# Side-chain substitutions in a minibinder against CcmA

The site on CcmA, the ATP-binding cytochrome c biogenesis export protein of Shigella flexneri, posed a problem of mixed chemistry. Leucines and aromatic rings lay among charged side chains and exposed backbone, so a binder had to cover nonpolar surface without stranding polar groups. All structures and binding effects described here were computed, not measured.

Target sequence: MGMLEARELLCERDERTLFSGLSFTLNAGEWVQITGSNGAGKTTLLRLLTGLSRPDAGEVLWQGQPLHQVRDSYHQTLLWIGHQPGIKTRLTALENLHFYHRDGDAAQCLEALAQAGLAGFEDIPVNQLSAGQQRRVALARLWLTRATLWILDEPFTAIDVNGVDRLTQRMAQHTEQGGIVILTTHQPLNVAESKIRRISLTQTRAA

Starting binder sequence: GRRRRRRRYDRLFSRISDYTQPFFESGQFEDDEDLAGLSTLDRLIRYLSKHFSKDDIEEMLDDILSLFLVYTQ

The predicted pose of the binder on its target:
């Protein structure tokens, strides 16, 4: 029995089938890339897996139970970083991390920012940072979260190659500790192919 | 163009965050009949829909989930 299961998912948008009969099971320690062309439903699938939206048919299960039966406990295990950074731009980088991780102390937040490549930028309001730096503020959460399941939509956007390597290393550590990482990306991952499982979405015509 | 859309997004995110905080911290919305029977995430989305347009809510769904997780974890 897997930790996260997609069972016969059907999702239609504007009379078009994005995916149908989609089934897979993810276990502890798995690092998963959702692949497919733009418009194939990658973001839609991620939203189904978070429980933000519902499939047209099928179900998502957490530890053998449909999401609606375990909502509160499931969401306690989840880190979600969507396409937009979700950052309060009038706050500093440090203040943003304290917001998202209310029980984290200042030393932990400073270390997370350093790991994300933002040492020296902690007290600068985010609206004065570059787009890539703002993305890194959101991604610093990877060093603070206690969530077992990470669902990340295009986390490498606007991130240079050194930043991608740091993030990839952190994701590898998470999976080595039994966590699950699910992501989409256009960047090639510099990780052994045996460590990454790929789930491909294919477009189908509306029936 | 892009700077205008970014500034609008940032203001919208700030406003939604400001409404989300009292939803969880006050508890006064738990007795609202319009929210009865819904999951906590659905209750939050329904509550926000009373103050923001459908288009704004749809634009911000990912961020609403992020904020929801802040208060439930």
């Amino acid at each position: 029995m897997g930790m996260l299961e997609a069972r016969e998912l059907l999702c239609e948008r504007d009379e078009r089938t994005l995916f149908s009969g989609l089934s897979f099971t993810l276990n502890a320690g798995e690092w998963v890339q959702i692949t497919g062309s733009n418009g194939a439903g990658k973001t839609t699938l991620l939203r189904l897996l978070t429980g933000l939206s519902r499939p047209d048919a099928g179900e998502v299960l957490w530890q053998g139970q449909p999401l609606h039966q375990v909502r509160d406990s499931y969401h306690q295990t989840l880190l979600w970083i969507g396409h937009q950074p979700g950052i309060k731009t009038r706050l500093t980088a440090l203040e943003n991390l304290h917001f998202y991780h209310r029980d984290g102390d200042a030393a932990q937040c400073l270390e997370a920012l350093a790991q994300a490549g933002l040492a020296g930028f902690e007290d600068i309001p985010v609206n004065q940072l570059s787009a890539g730096q703002q993305r890194r503020v959101a991604l610093a959460r990877l060093w603070l979260t206690r969530a077992t399941l990470w669902i990340l939509d295009e986390p490498f956007t606007a991130i240079d190659v050194n930043g991608v390597d740091r993030l990839t290393q952190r994701m590898a550590q998470h999976t080595e500790q039994g966590g699950i990482v699910i992501l989409t990306t256009h960047q090639p991952l510099n990780v052994a192919e045996s460590k990454i499982r790929r789930i491909s979405l294919t477009q189908t015509r509306a029936a | 163009g892009r700077r205008r859309r970014r500034r609008r997004y940032d203001r919208l995110f700030s406003r939604i965050s400001d409404y989300t905080q009292p939803f969880f911290e006050s508890g006064q919305f738990e007795d609202d009949e319009d929210l009865a029977g819904l999951s906590t995430l659905d209750r939050l989305i329904r509550y926000l829909s009373k103050h923001f347009s459908k288009d704004d809510i749809e634009e911000m769904l990912d961020d609403i989930l992020s904020l929801f997780l802040v208060y439930t974890q």

Each round modified the working design, the best variant up to that point, and was compared with it.

## Round 1: D63Y

Binder Asp63, in helix 3, grazed target Gln84 and Gly86. Tyrosine was predicted to impair binding severely. The ring rested on Gly86, while binder Phe13 lost contact with target Lys88, suggesting that the added bulk disturbed packing along this loop.

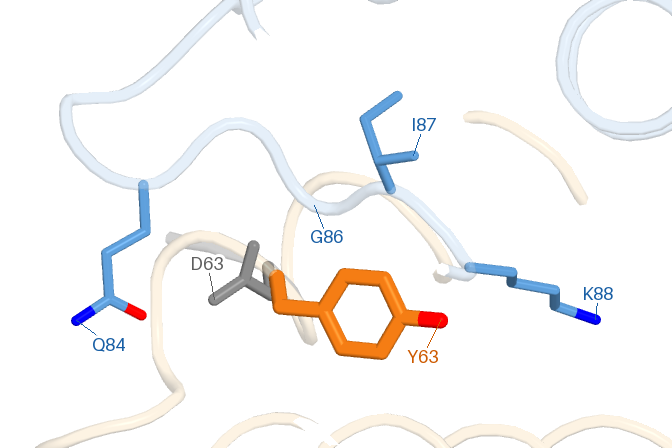
D63Y near target Gln84, Gly86, Ile87 and Lys88, with the old side chain gray, the new one orange and target residues blue. The close-ups each come from a single predicted structure, whose polar contacts are dashed; the discussion ignores those that don't recur across predictions.

## Round 2: E25V+S66Y

Binder Glu25 formed a salt bridge with target Arg102, and binder Ser66 lay at the edge of target Trp80 and Tyr100. The variant was predicted to bind much worse and could not be placed reliably. Charge loss, crowding or both may have been responsible.

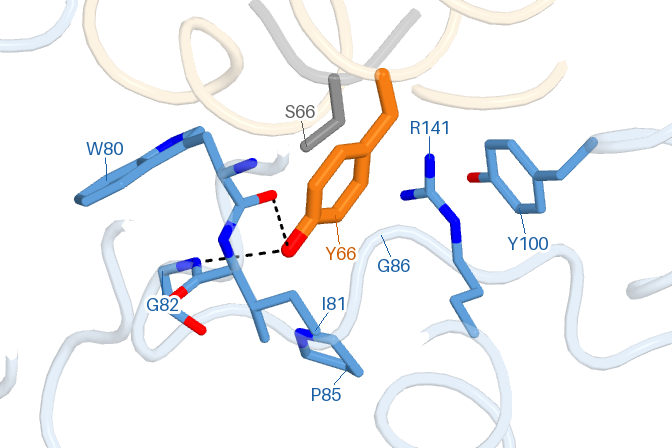
S66Y with target Trp80, Gly86, Tyr100 and neighboring residues.

## Round 3: V70F

Binder Val70 sat against target Phe99 and Tyr100. Predicted binding was reduced. Phenylalanine kept Tyr100 and reached target His101, Arg141 and Leu144, but left Phe99, and binder Leu41 separated from target Leu52. Despite new polar contacts elsewhere, the ring was probably too large to preserve the fit.

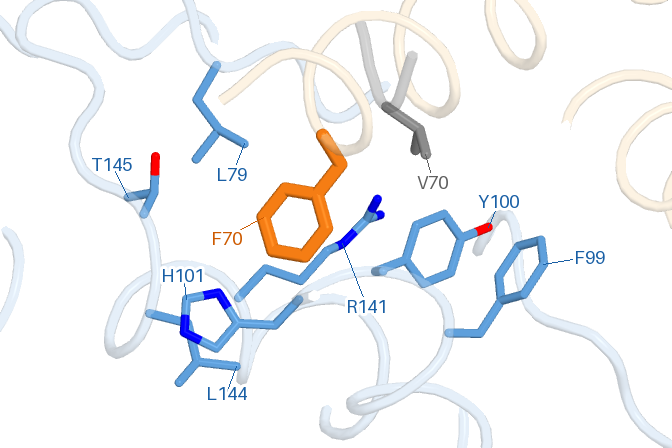
V70F among target residues including Phe99, Tyr100, His101, Arg141 and Leu144.

## Round 4: L61Q

Binder Leu61 made only marginal contact with target Leu52. Glutamine was predicted to improve binding and was carried forward. It packed against target Arg47 and Leu52, and binder Asp62 no longer lay near the like charge of target Asp153. A polar-tipped side chain plausibly suited this boundary between charged and nonpolar surface.

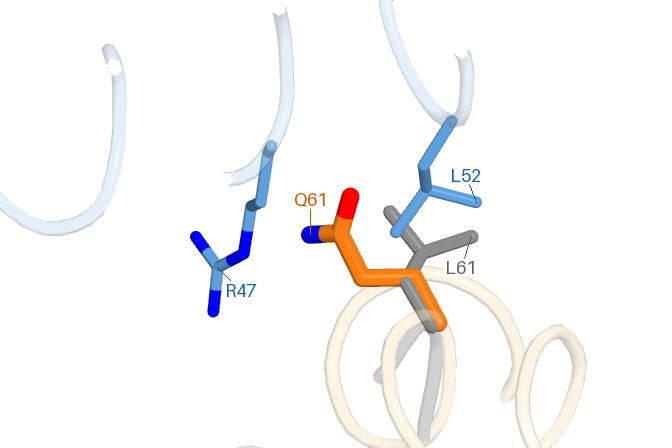
L61Q beside target Arg47 and Leu52.

## Round 5: S14I

Binder Ser14, in helix 1, brushed target Arg90. Predicted binding was essentially unchanged, and serine was kept. Isoleucine found no stable partner, consistent with a peripheral position.

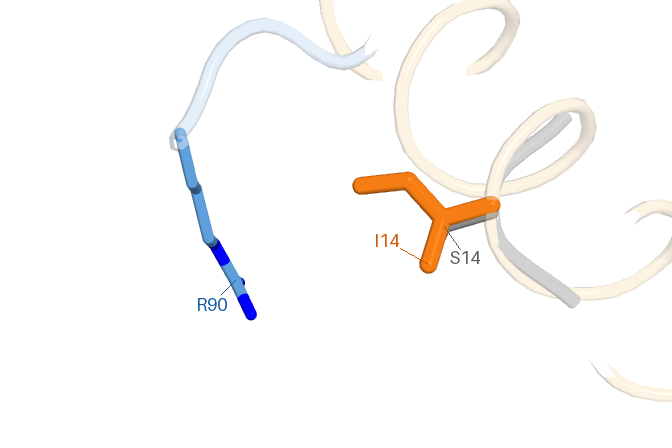
S14I and target Arg90.

## Round 6: L69M

Binder Leu69 packed against target His75 and Leu78. With methionine, predicted binding was sharply reduced. Only the Leu78 contact remained, binder Gln61 traded its packing for a hydrogen bond to target Arg47, and binder Asp62 lost its backbone hydrogen bond with target Trp80. Branched leucine may have seated helix 3 better.

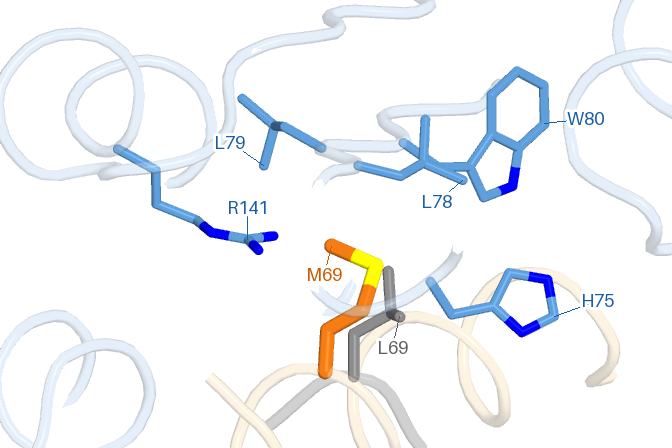
L69M with target His75, Leu78, Leu79, Trp80 and Arg141.

## Round 7: T72V

Binder Thr72 made a backbone hydrogen bond with target Gln76. The valine variant was predicted to bind better and became the working design. Valine only skimmed target His75 and Gln76, so the contacts did not explain the gain.

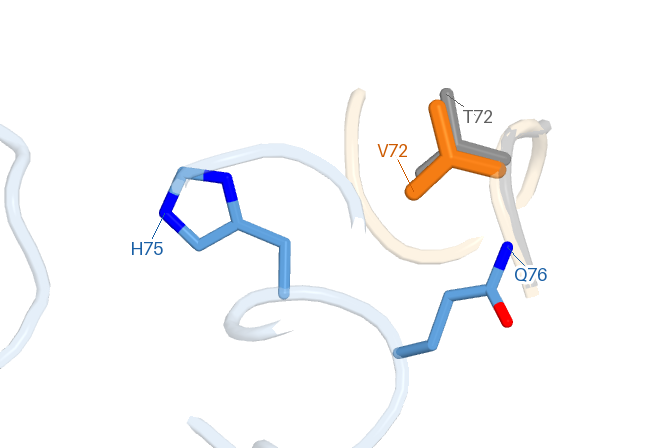
T72V beside target His75 and Gln76.

## Round 8: S66T

Binder Ser66 lightly touched target Trp80 and Tyr100. Threonine left predicted binding about the same and was not retained. It packed on Tyr100, but an extra methyl group apparently added little.

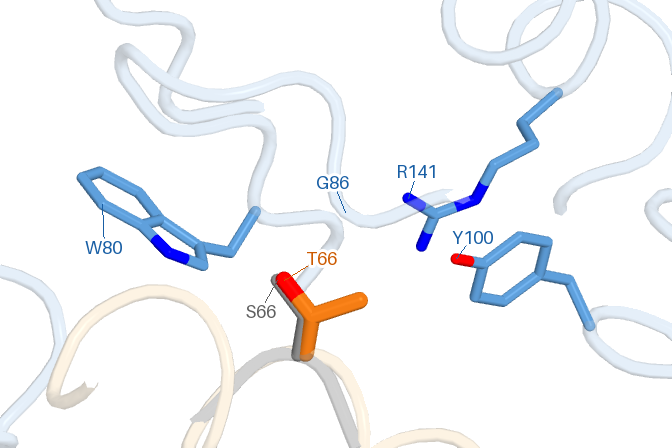
S66T with target Trp80, Gly86, Tyr100 and Arg141.

## Round 9: D63E

Binder Asp63 bordered target Gln84 and Gly86. No appreciable change in binding was predicted, and aspartate stayed. Glutamate made the same faint contacts, suggesting room for a longer acidic side chain where an aromatic ring had fared poorly.

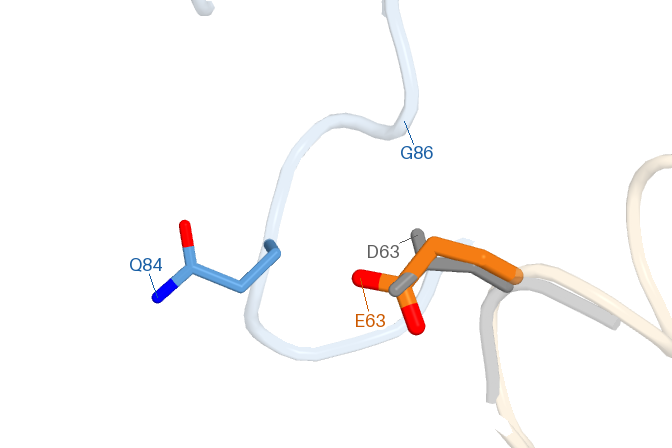
D63E near target Gln84 and Gly86.

## Round 10: F13Y+L69K

Binder Phe13 covered target Gly86, Ile87 and Lys88, while binder Leu69 lay on target His75 and Leu78. Together, the substitutions were predicted to impair binding. The binder adopted a different pose, with Tyr13 hydrogen-bonded to target Arg71 and the Gly51 backbone, and Lys69 salt-bridged to target Asp72. These bonds apparently did not replace the original packing, though neither substitution could be blamed individually.

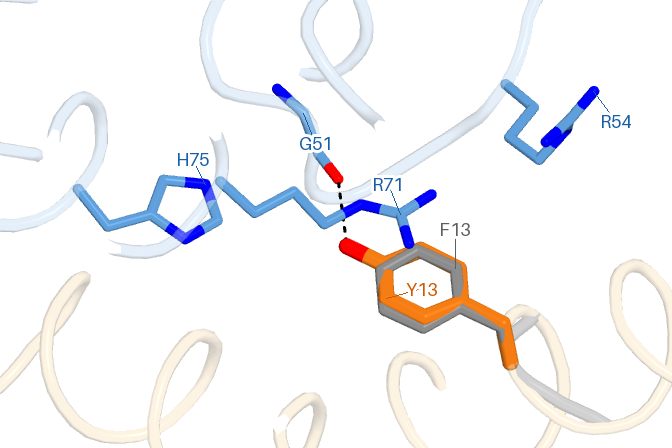
F13Y with target Gly51, Arg54, Arg71 and His75, the old binder superimposed on the new pose.

## Round 11: Y9R

Binder Tyr9 rested on target Gln84. Predicted binding was comparable with arginine, and tyrosine was kept. Arg9 preserved the packing and added a hydrogen bond to Gln84, perhaps one that merely replaced a bond to water.

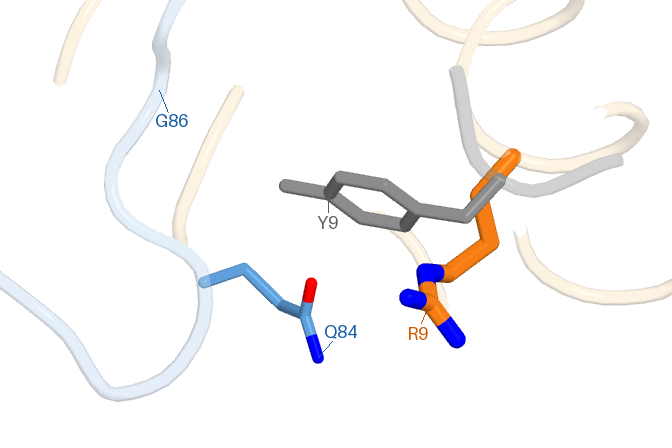
Y9R near target Gln84 and Gly86.

## Round 12: S39D+M60L

Binder Ser39, in a loop, by then scarcely reached target Arg71, and binder Met60 had no persistent target contact. Predicted binding was improved, and both substitutions were carried forward. Asp39 formed a salt bridge with Arg71 despite the nearby negative charge of target Asp72, while binder Thr40 hydrogen-bonded to Asp72 and binder Leu41 packed on Arg71. Leu60 remained without a partner. The salt bridge was a plausible cause, but neither substitution was tested alone.

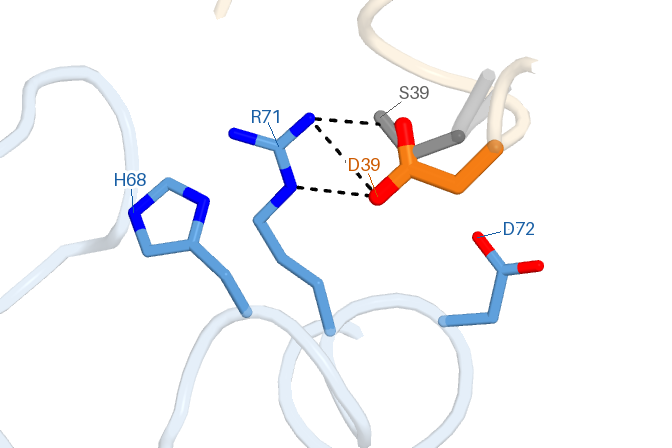
S39D with target His68, Arg71 and Asp72.

## Round 13: S66T+V70A

Binder Ser66 flanked target Trp80 and Tyr100, and binder Val70 contacted target Phe99 and Tyr100. The pair left predicted binding largely unaltered and was not adopted. Ala70 still reached both rings, Thr66 met Tyr100, and binder Tyr71 gained contact with Phe99. At least alongside Thr66, position 70 seemed to tolerate a smaller side chain.

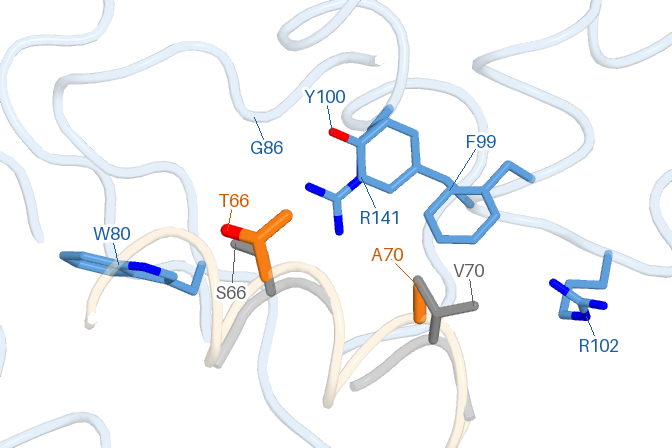
V70A and S66T with target Trp80, Phe99, Tyr100 and surrounding residues.

## Round 14: S17N+D62N

Binder Ser17 hydrogen-bonded to target Lys88. Binder Asp62 formed a salt bridge with target Arg47 and engaged target Trp80 through packing and a backbone hydrogen bond. The variant was predicted to bind far worse, with no dependable pose. Neutralizing Asp62 was a likely cause, although S17N could have contributed.

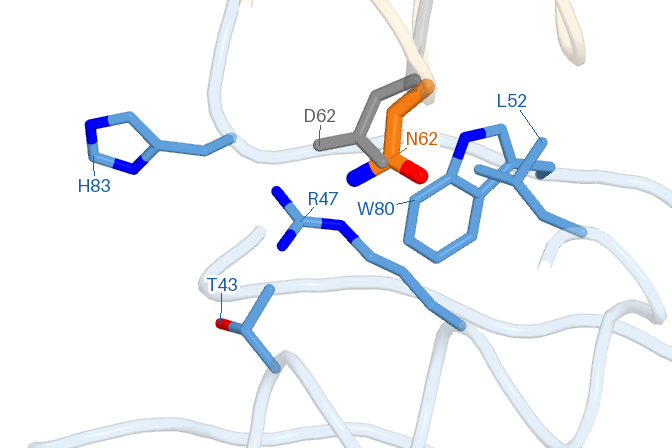
D62N with target Thr43, Arg47, Leu52, Trp80 and His83, the variant superimposed on the earlier design's pose.

## Round 15: D10Q

Binder Asp10 was only loosely in touch with target Thr89. Predicted binding was effectively unchanged, so aspartate remained. Glutamine packed against Thr89 and hydrogen-bonded to it, perhaps gaining no more than it cost to immobilize a flexible side chain.

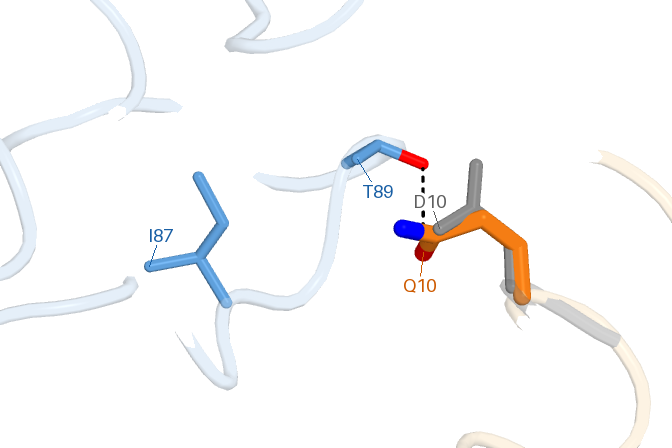
D10Q near target Ile87 and Thr89.

## Round 16: D62N+V72R

Binder Asp62 linked target Arg47 and Trp80, and binder Val72 now made a backbone hydrogen bond with target Gln76. This combination was predicted to impair binding greatly. Asn62 touched Arg47 but lost the salt bridge and the Trp80 contacts, while Arg72 bonded to the backbone of target Asp72 instead of Gln76. Both D62N variants thus pointed to a need for the carboxylate, though neither isolated it.

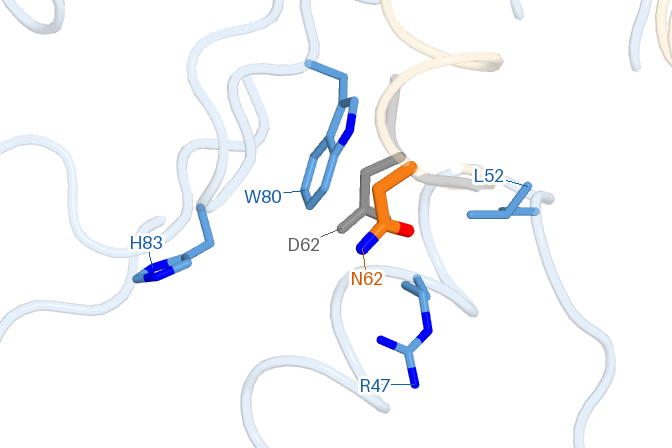
D62N with target Arg47, Leu52, Trp80 and His83.

## Round 17: Q73V

Binder Gln73, the terminal residue, hydrogen-bonded to the backbone of target His75 and Leu78. Valine was predicted to bind much worse and was not kept. It held no lasting contact, and binder Leu41 lost target Leu52. Without a side-chain amide, this end of the binder probably lost its anchor.

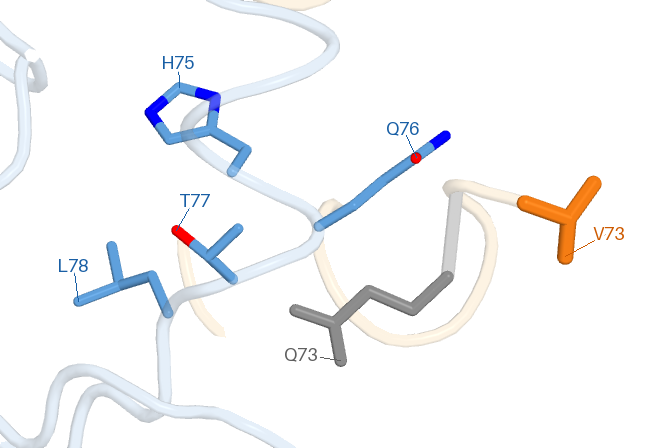
Q73V with target His75, Gln76, Thr77 and Leu78.

## The final design

The best design overall came from round 12 and carried S39D+M60L+L61Q+T72V. It was predicted to bind far better than the starting design, with a confidently modelled interface.

Final binder sequence: GRRRRRRRYDRLFSRISDYTQPFFESGQFEDDEDLAGLDTLDRLIRYLSKHFSKDDIEELQDDILSLFLVYVQ

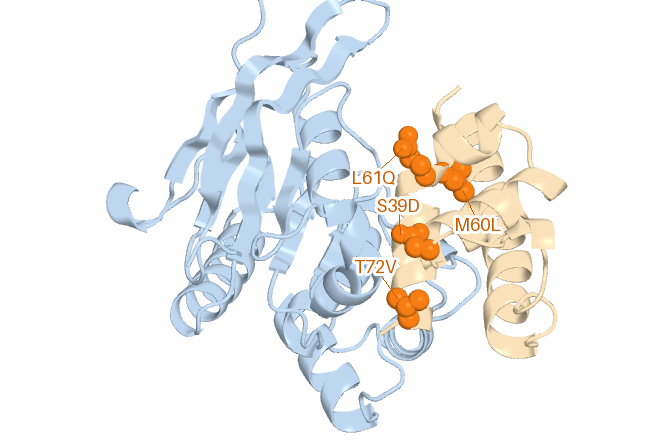
The final complex, with the target pale blue, the binder pale orange and side chains that differ from the start as orange spheres.

## What the target wants from a binder

The predictions favored a closely fitted helix 3 with polar anchors. Binder Leu69 suited target His75 and Leu78, a small nonpolar residue at binder position 70 suited target Phe99 and Tyr100, and binder Gln73 satisfied exposed target backbone. Glutamine was preferred to leucine at binder position 61, and valine to threonine at 72. Binder Leu65, Leu67 and Phe68 added nonpolar packing but were never varied.

On evidence from paired substitutions, the predictions also favored acidic binder residues facing target arginines: Asp62 at Arg47, Asp39 at Arg71 and possibly Glu25 at Arg102. Binder Phe13 and Ser17 held the target loop around Lys88, whereas the substitutions at binder positions 9, 10 and 14 made little difference.

The changes to avoid, by these predictions, were aromatic bulk at binder positions 63, 70 and possibly 66, replacement of Leu69, and loss of the Gln73 amide or, probably, the Asp62 charge. Extra contacts alone did not reliably improve predicted binding.